Designing a minibinder against a bacterial TIR domain-containing protein

The target is a TIR domain-containing protein from bacteria.

Target sequence: MKPKIFISHKKEDTNKAEELSRYIENNYGFETYVDTLDIDLNKMTSITERIVTKLRGSTHLLVIFSEYTKKSMWVPFELGISYERGQGIGVFVNSRYISTPEYLNEFPELKSESDLDKYLDEVKKYPSYGLEGISLEESKLTVENSLRGSNYAREFIDNLKSKL

Starting minibinder: MKYSRETEEAAYAYLRFFDRLEEEFRFLEEYNPDLFEEFLDLFNEFRNLVFEDAEEDDLMKVIFKLMRTVFRIFRFQYELFR

Predicted starting complex, target first:
């Protein structure tokens, strides 16, 4: 399965998210999805649909973190699901002036384009190899992904942090 | 309460969301009581933190843990009822 990176961001960071999407697609050839962090309360009536839809079909999560993201209560929503799905997680810090909150300490923080390249090299190394032979149907992918879940996410995190 | 309006609205949206999940997950009392207890303990911790006006970072830590547990319950439910 080839890498598909979900780029999650606040609306105010849209230009940066599109810039990173173009960089990733042009220089690494990976597919990207770009979408905002906000959760629509009117759509929470289908819990399964909400959970599955936000991270649909991606192998990796890249969160753009900025002064606009710092107080977002929806970041831990996506990180928790992504972690248990076994996705390769990175946090792109889109401001040198901002410290990340404590709950992000466990994740790889990418503070430069050089760090981003290290993340993308790790994506190349771990393109979702543990999903080989697994159905890509949305519901079935969710279940089978979680059978290998947090171990793969932790391995990606640990390998990447060792190189930052 | 010292939260911004946005944070307060999100915190209460989470309270309603997890309250609905508690009802949906009640089948776990029979099928996986340890996992249900894990969810209930985390939800109770989150509820207490919101009502005590805890730091936003503390809320975010518990939401992260809760969403991990919620996904594990989803996985269990899917396997059980396929």
């Amino acid at each position: 399965m080839k890498p598909k990176i979900f780029i999650s961001h606040k609306k105010e960071d849209t230009n940066k998210a599109e810039e990173l999407s173009r960089y990733i697609e042009n220089n690494y050839g990976f597919e990207t999805y770009v979408d905002t962090l906000d959760i629509d309360l009117n759509k929470m009536t289908s819990i399964t649909e909400r959970i599955v839809t936000k991270l649909r079909g991606s192998t990796h999560l890249l969160v753009i973190f900025s002064e606009y993201t710092k107080k977002s209560m929806w970041v831990p929503f996506e990180l928790g699901i992504s972690y248990e799905r076994g996705q390769g997680i990175g946090v792109f810090v889109n401001s040198r002036y901002i410290s990340t909150p404590e709950y992000l300490n466990e994740f790889p923080e990418l503070k430069s384009e050089s760090d981003l390249d290290k993340y993308l090299d790790e994506v190349k190394k771990y393109p979702s190899y543990g999903l080989e032979g697994i159905s890509l149907e949305e519901s079935k992918l969710t279940v089978e992904n979680s059978l290998r879940g947090s171990n793969y996410a932790r391995e990606f995190i640990d390998n990447l942090k060792s190189k930052l | 309460m010292k939260y911004s309006r946005e944070t307060e609205e999100a915190a209460y949206a989470y309270l309603r969301f997890f309250d609905r999940l508690e009802e949906e997950f009640r089948f776990l009392e029979e099928y996986n009581p340890d996992l249900f207890e894990e969810f209930l303990d985390l939800f109770n911790e989150f509820r207490n933190l919101v009502f005590e006006d805890a730091e936003e970072d503390d809320l975010m830590k518990v939401i992260f843990k809760l969403m991990r547990t919620v996904f594990r319950i989803f996985r269990f439910q899917y396997e059980l009822f396929r």

All structures and outcomes described here come from computational prediction, not from measurement.

Trial 1 makes two swaps in the binder, Y14V and M67H. Tyr14, in helix 1, rests against target Met73, Trp74 and Phe77 and hydrogen-bonds to the Met73 backbone, while Met67, in helix 3, covers target Phe77, Gly80 and Ile81. The pair is predicted to diminish binding greatly, so the starting design remains the incumbent, the best so far. No reliable pose emerges. Removing a ring while adding a polar group may disrupt this hydrophobic patch, but neither swap can be blamed alone.

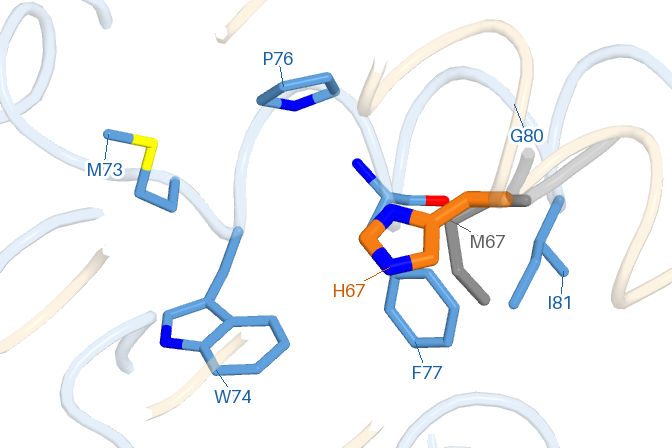
M67H is shown near target Phe77, Gly80 and Ile81, with the old side chain gray, the new one orange and target residues blue. Only one of the repeated predictions is pictured each time, with dashes for its possible hydrogen bonds; the text goes by what most predictions agree on, which may be fewer bonds.

Trial 2 combines F17M and I63W. Binder Phe17, in helix 1, touches target Met44 and Phe77, and binder Ile63, in helix 3, meets target Pro76. This variant is expected to be a far weaker binder and is discarded. It cannot be placed on the target with confidence. Crowding by the bulky tryptophan is plausible, although the loss of the Phe17 ring may contribute.

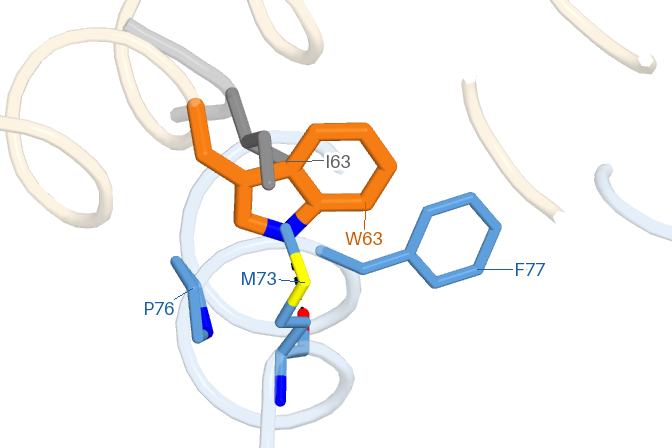
I63W is shown with target Met73, Pro76 and Phe77.

Trial 3, E24S, shortens a helix 1 glutamate that has no consistent partner on the target. The swap is predicted to be tolerated, but without a gain it is not kept. Serine also makes no lasting contact, which probably explains why the lost charge matters little.

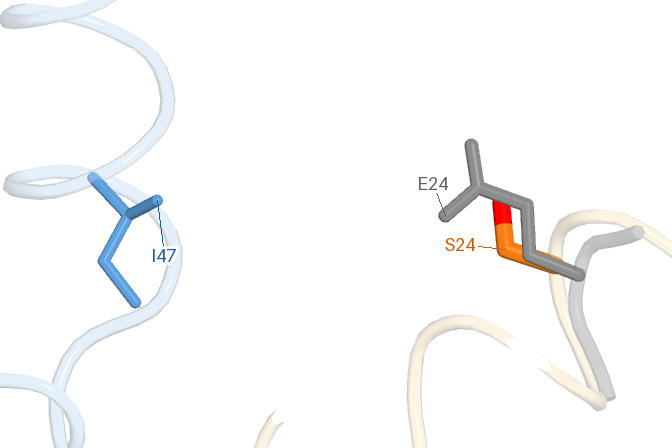
E24S is shown with target Ile47.

Trial 4, Y14F, removes the hydroxyl through which binder Tyr14 bonds to the backbone of target Met73. Affinity is expected to stay about the same, and the incumbent stands. The hydrogen bond disappears, yet the ring still lies against target Met73, Trp74 and Phe77. Ring packing therefore seems to matter more than the polar tip.

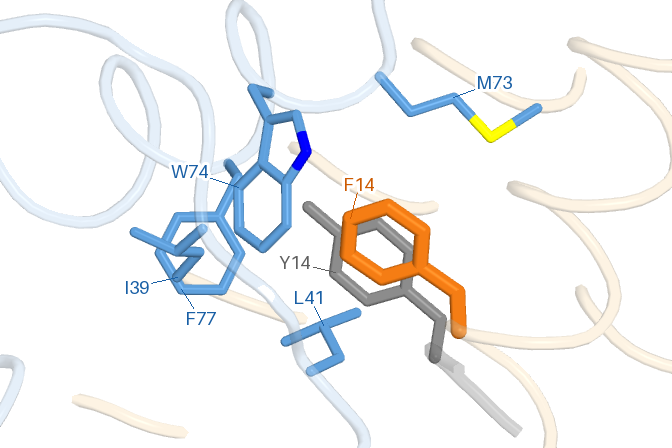
Y14F appears among target Met73, Trp74 and Phe77.

Trial 5 pairs R68L with F71N in helix 3. Binder Arg68 lies along target Gly80 and Tyr83 and forms a salt bridge with Glu84, while binder Phe71 contacts target Ile51, Ile81, Glu84 and Arg85. The combination is predicted to be severely damaging and is dropped. Leucine keeps the arginine's neighbours but cannot pair with a charge, and asparagine reaches only target Glu84. The lost salt bridge, the lost hydrophobic cover or both could be responsible.

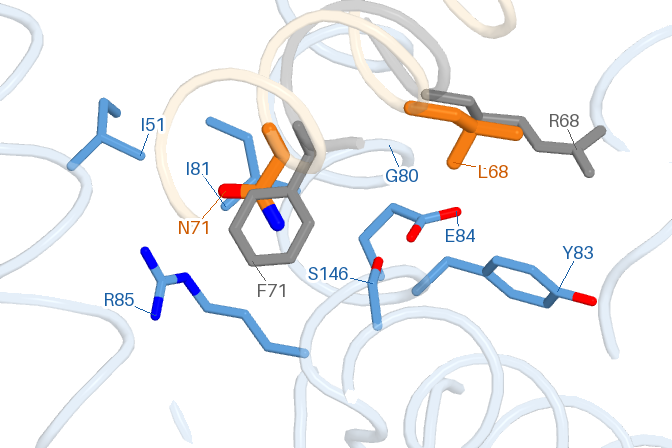
R68L and F71N are shown with target Ile51, Gly80, Ile81, Tyr83, Glu84 and Arg85.

Trial 6, I63L, replaces the binder isoleucine facing target Pro76 with its isomer. The swap is expected to reduce affinity, so isoleucine stays. Leucine touches target Met73 as well as Pro76, but binder Phe17, Met67 and Phe71 lose contact with target Phe77, Gly80 and Ile51, respectively. Moving the side chain's branch point may alter how the binder sits, a sensitivity to shape that would also fit trial 2.

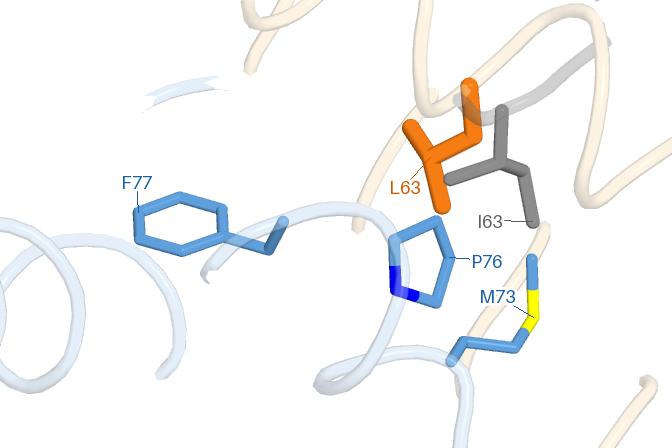
I63L appears beside target Met73, Pro76 and Phe77.

Trial 7 introduces F71Y and R75E in helix 3. Binder Phe71 sits among target Ile51, Ile81, Glu84 and Arg85, and binder Arg75 hydrogen-bonds to target Ser146. Together the swaps are predicted to boost binding, and both enter the incumbent. Tyr71 retains all of the ring's partners except Ile51, while Glu75 only grazes Ser146. Farther away, binder Asp57 gains contact with target Glu102 and a hydrogen bond to the backbone of target Tyr103. A small resettling of the helix may underlie the gain, which cannot be assigned to either swap.

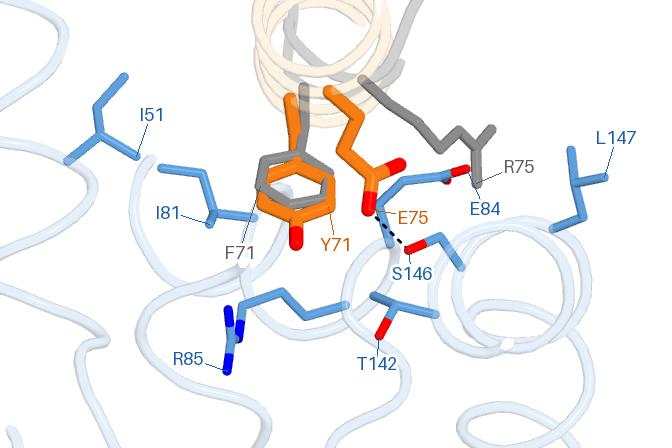
F71Y and R75E are shown with target Ile51, Ile81, Glu84, Arg85 and Ser146.

Trial 8, R16L, replaces a helix 1 arginine that just brushes target Asn42. Predicted binding is essentially unchanged, and the swap is left behind. Leucine finds no regular partner, suggesting that this peripheral position contributes little with either side chain.

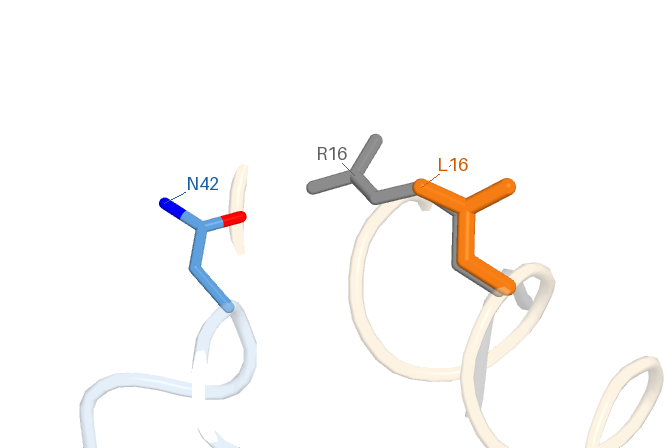
R16L is shown with target Asn42.

Trial 9, S4D, alters a loop serine near the binder's amino terminus that makes no stable contact with the target. The variant is expected to be a stronger binder and becomes the incumbent. Asp4 forms a salt bridge with target Lys71. The likely benefit is that a previously idle position now supplies a complementary charge without sacrificing another contact.

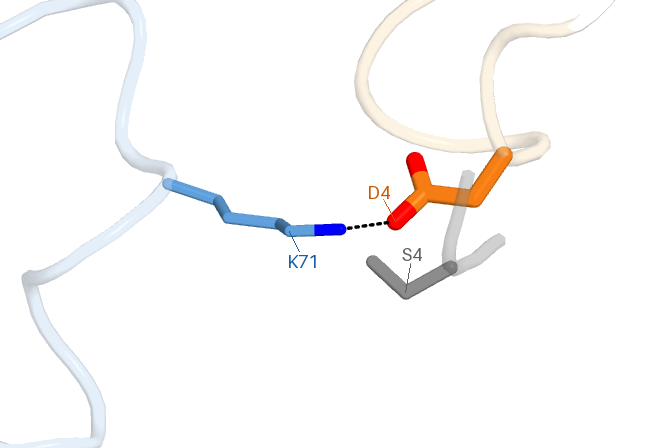
S4D is shown with target Lys71.

Trial 10, M67G, removes the binder side chain lying across target Phe77, Gly80 and Ile81. This swap is expected to enhance affinity and is carried forward. Glycine only skims those residues, but contacts shift in helix 1: binder Phe18 now reaches target Phe77, while binder Tyr14 leaves that ring and moves its hydrogen bond from the backbone of target Met73 to that of Trp74. Glycine usually destabilizes a helix, but here the space it frees may let the surfaces fit more closely. A preference for little bulk would also be consistent with the histidine variant of trial 1.

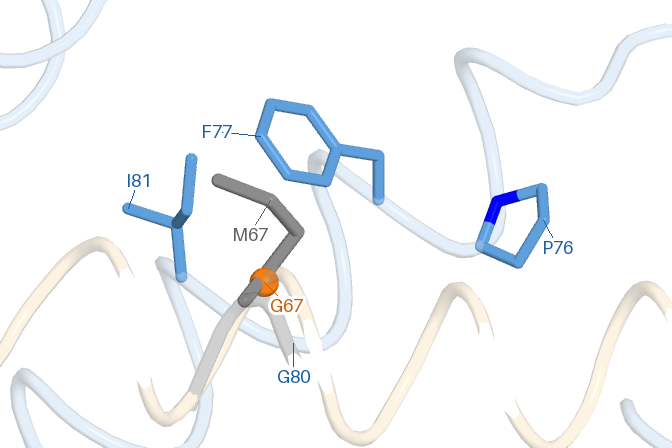
M67G appears opposite target Pro76, Phe77, Gly80 and Ile81.

Trial 11 applies Y14F to this new incumbent, in which binder Tyr14 touches target Leu41, Met73 and Trp74 and bonds to the Trp74 backbone. The swap is again predicted to be neutral, and tyrosine is retained. Phenylalanine keeps those neighbours and adds target Phe77. In both backgrounds the hydrogen bond appears dispensable as long as the ring remains.

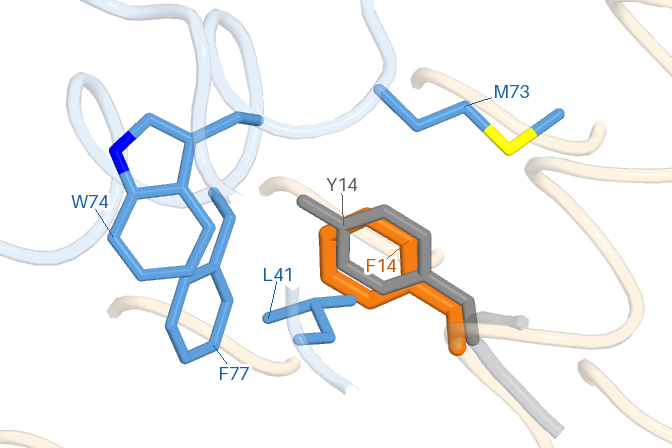
Y14F is shown with target Leu41, Met73, Trp74 and Phe77.

Trial 12, F18L, changes the helix 1 residue that now leans on target Phe77. The variant is expected to bind about as well as the incumbent and does not replace it. Leucine makes no persistent contact, but binder Tyr14 returns to Phe77, giving up its hydrogen bond, and binder Phe17 picks up target Ile39 and Trp74. The neighbouring rings seem able to compensate.

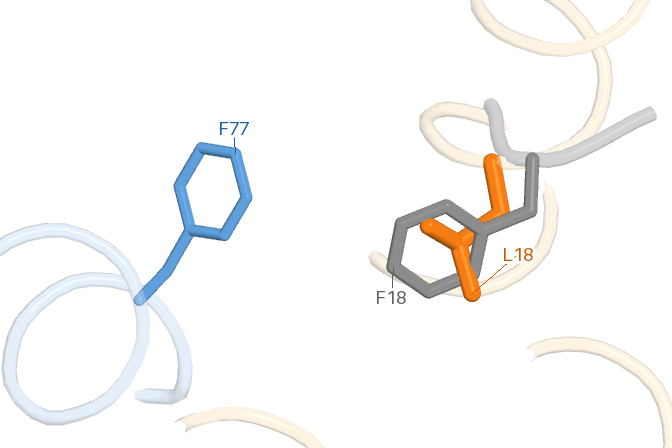
F18L is shown with target Phe77.

Trial 13, Y78A, truncates a tyrosine near the end of binder helix 3 that rests on target Arg56. Little change in affinity is expected, and the incumbent holds. Alanine scarcely reaches the arginine, so the ring's contact there probably adds little.

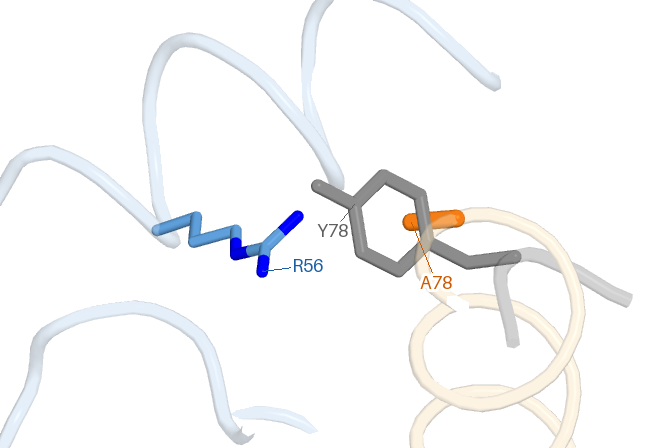
Y78A is shown with target Arg56.

Trial 14, E56Y, replaces a glutamate early in binder helix 3 that forms a salt bridge with target Lys71. The swap is predicted to be tolerated without benefit and is not adopted. Tyrosine lies against target Lys71 and Pro101 and hydrogen-bonds to the backbone of target Lys70. These contacts may offset the lost charge pair, especially with binder Asp4 still available to the lysine.

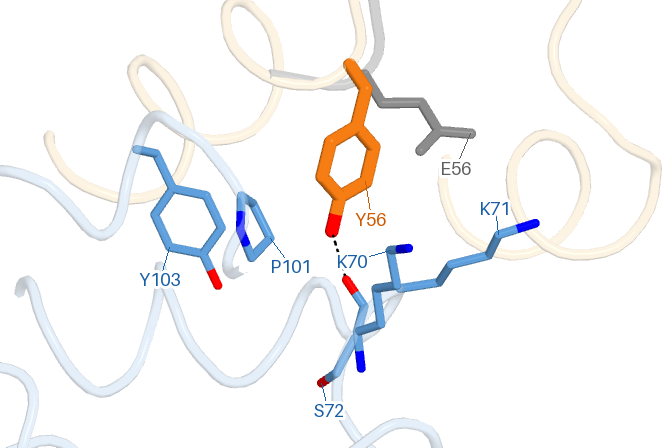
E56Y appears near target Lys70, Lys71 and Pro101.

Trial 15 combines F17L and Y78H. In the incumbent, Phe17 contacts target Leu41, Ile47 and Phe77, and Tyr78 contacts target Arg56. The pair is predicted neither to boost nor to diminish binding and is set aside. Leucine keeps only Ile47, whereas histidine stays against Arg56 and adds a hydrogen bond to it. Both effects may be small, or they may cancel.

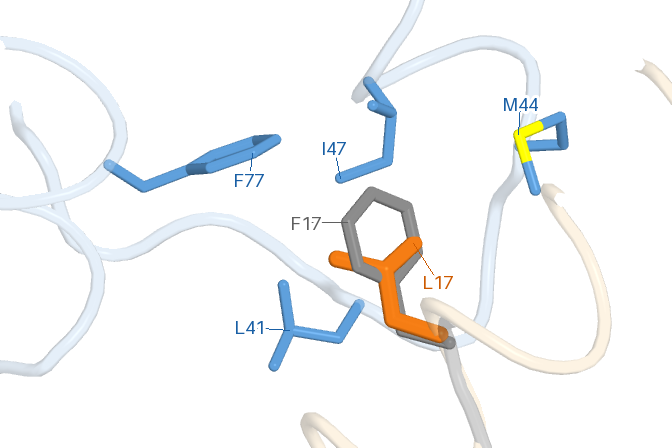
F17L is shown with target Leu41, Met44, Ile47 and Phe77.

Trial 16, F18W, enlarges a binder ring that meets target Phe77. The result is expected to be a comparable binder, so phenylalanine stays. Tryptophan keeps the same partner, and new contacts appear along helix 1, including binder Leu21 with target Ile47 and a hydrogen bond from binder Glu24 to target Thr48. The contacts do not explain why these additions bring no gain.

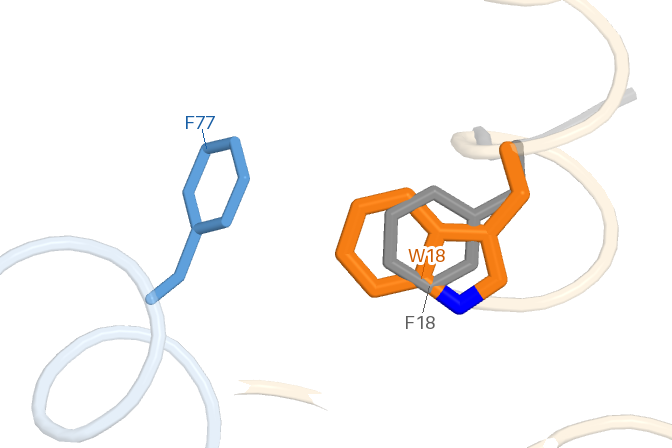
F18W is shown with target Phe77.

Trial 17 joins F17L with Y71A. Binder Phe17 touches target Leu41, Ile47 and Phe77, while binder Tyr71 lies against target Ile81, Glu84 and Arg85 and hydrogen-bonds to that arginine. Affinity is expected to remain similar, and the incumbent is unchanged. Leu17 contacts target Met44 and Ile47, and Ala71 still meets target Ile81 and Glu84. The pose also shifts: binder Asn32 bonds to the backbone of target Lys140, and binder Leu35 and Glu38 reach target Thr142. This extra surface may make up for the missing rings, and the result cautions against explaining trial 5 by ring loss alone.

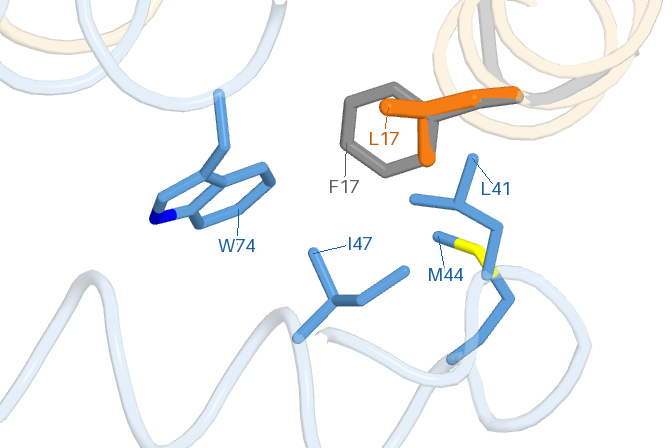
F17L is shown with target Leu41, Met44, Ile47 and Trp74, with the old binder superimposed on the new pose.

The best design overall is the incumbent from trial 10, carrying S4D, M67G, F71Y and R75E. It is expected to be a far stronger binder than the starting design, and its interface is modelled with confidence.

Final minibinder: MKYDRETEEAAYAYLRFFDRLEEEFRFLEEYNPDLFEEFLDLFNEFRNLVFEDAEEDDLMKVIFKLGRTVYRIFEFQYELFR

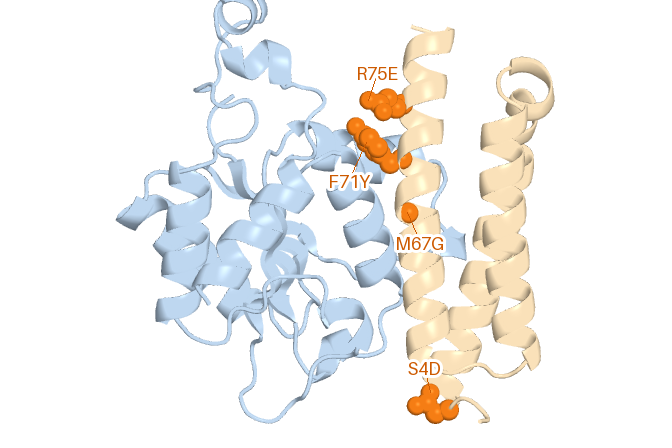
The whole final complex is shown with the target pale blue, the binder pale orange and the side chains that differ from the start as orange spheres.

The predictions favor a binder that covers the target's helical surface from Met73 to Ile81 with well-fitted hydrophobic side chains. Binder position 14 accepts either tyrosine or phenylalanine against target Met73 and Trp74. Position 63 prefers isoleucine against target Pro76, and position 67 does better with glycine than with methionine. Binder Phe64 also sits in this core, against target Leu79, Gly80, Tyr83 and Phe107, although no trial tests it. Binder positions 17 and 18 appear more accommodating of other hydrophobic residues, and the swaps tried at 16, 24 and 78 make little difference.

Around the core, the predictions favor complementary charge, with binder Asp4 facing target Lys71. The best design also keeps Arg68 and Arg72 paired with target Glu84, though neither is tested alone. Binder Tyr71 and Glu75 are favored as a pair, but the ring at 71 is not indispensable. The changes to avoid are leucine at position 63 and the combinations Y14V with M67H, F17M with I63W, and R68L with F71N, which probably disturb the fit of the core or strip charge pairing and hydrophobic cover from its edge.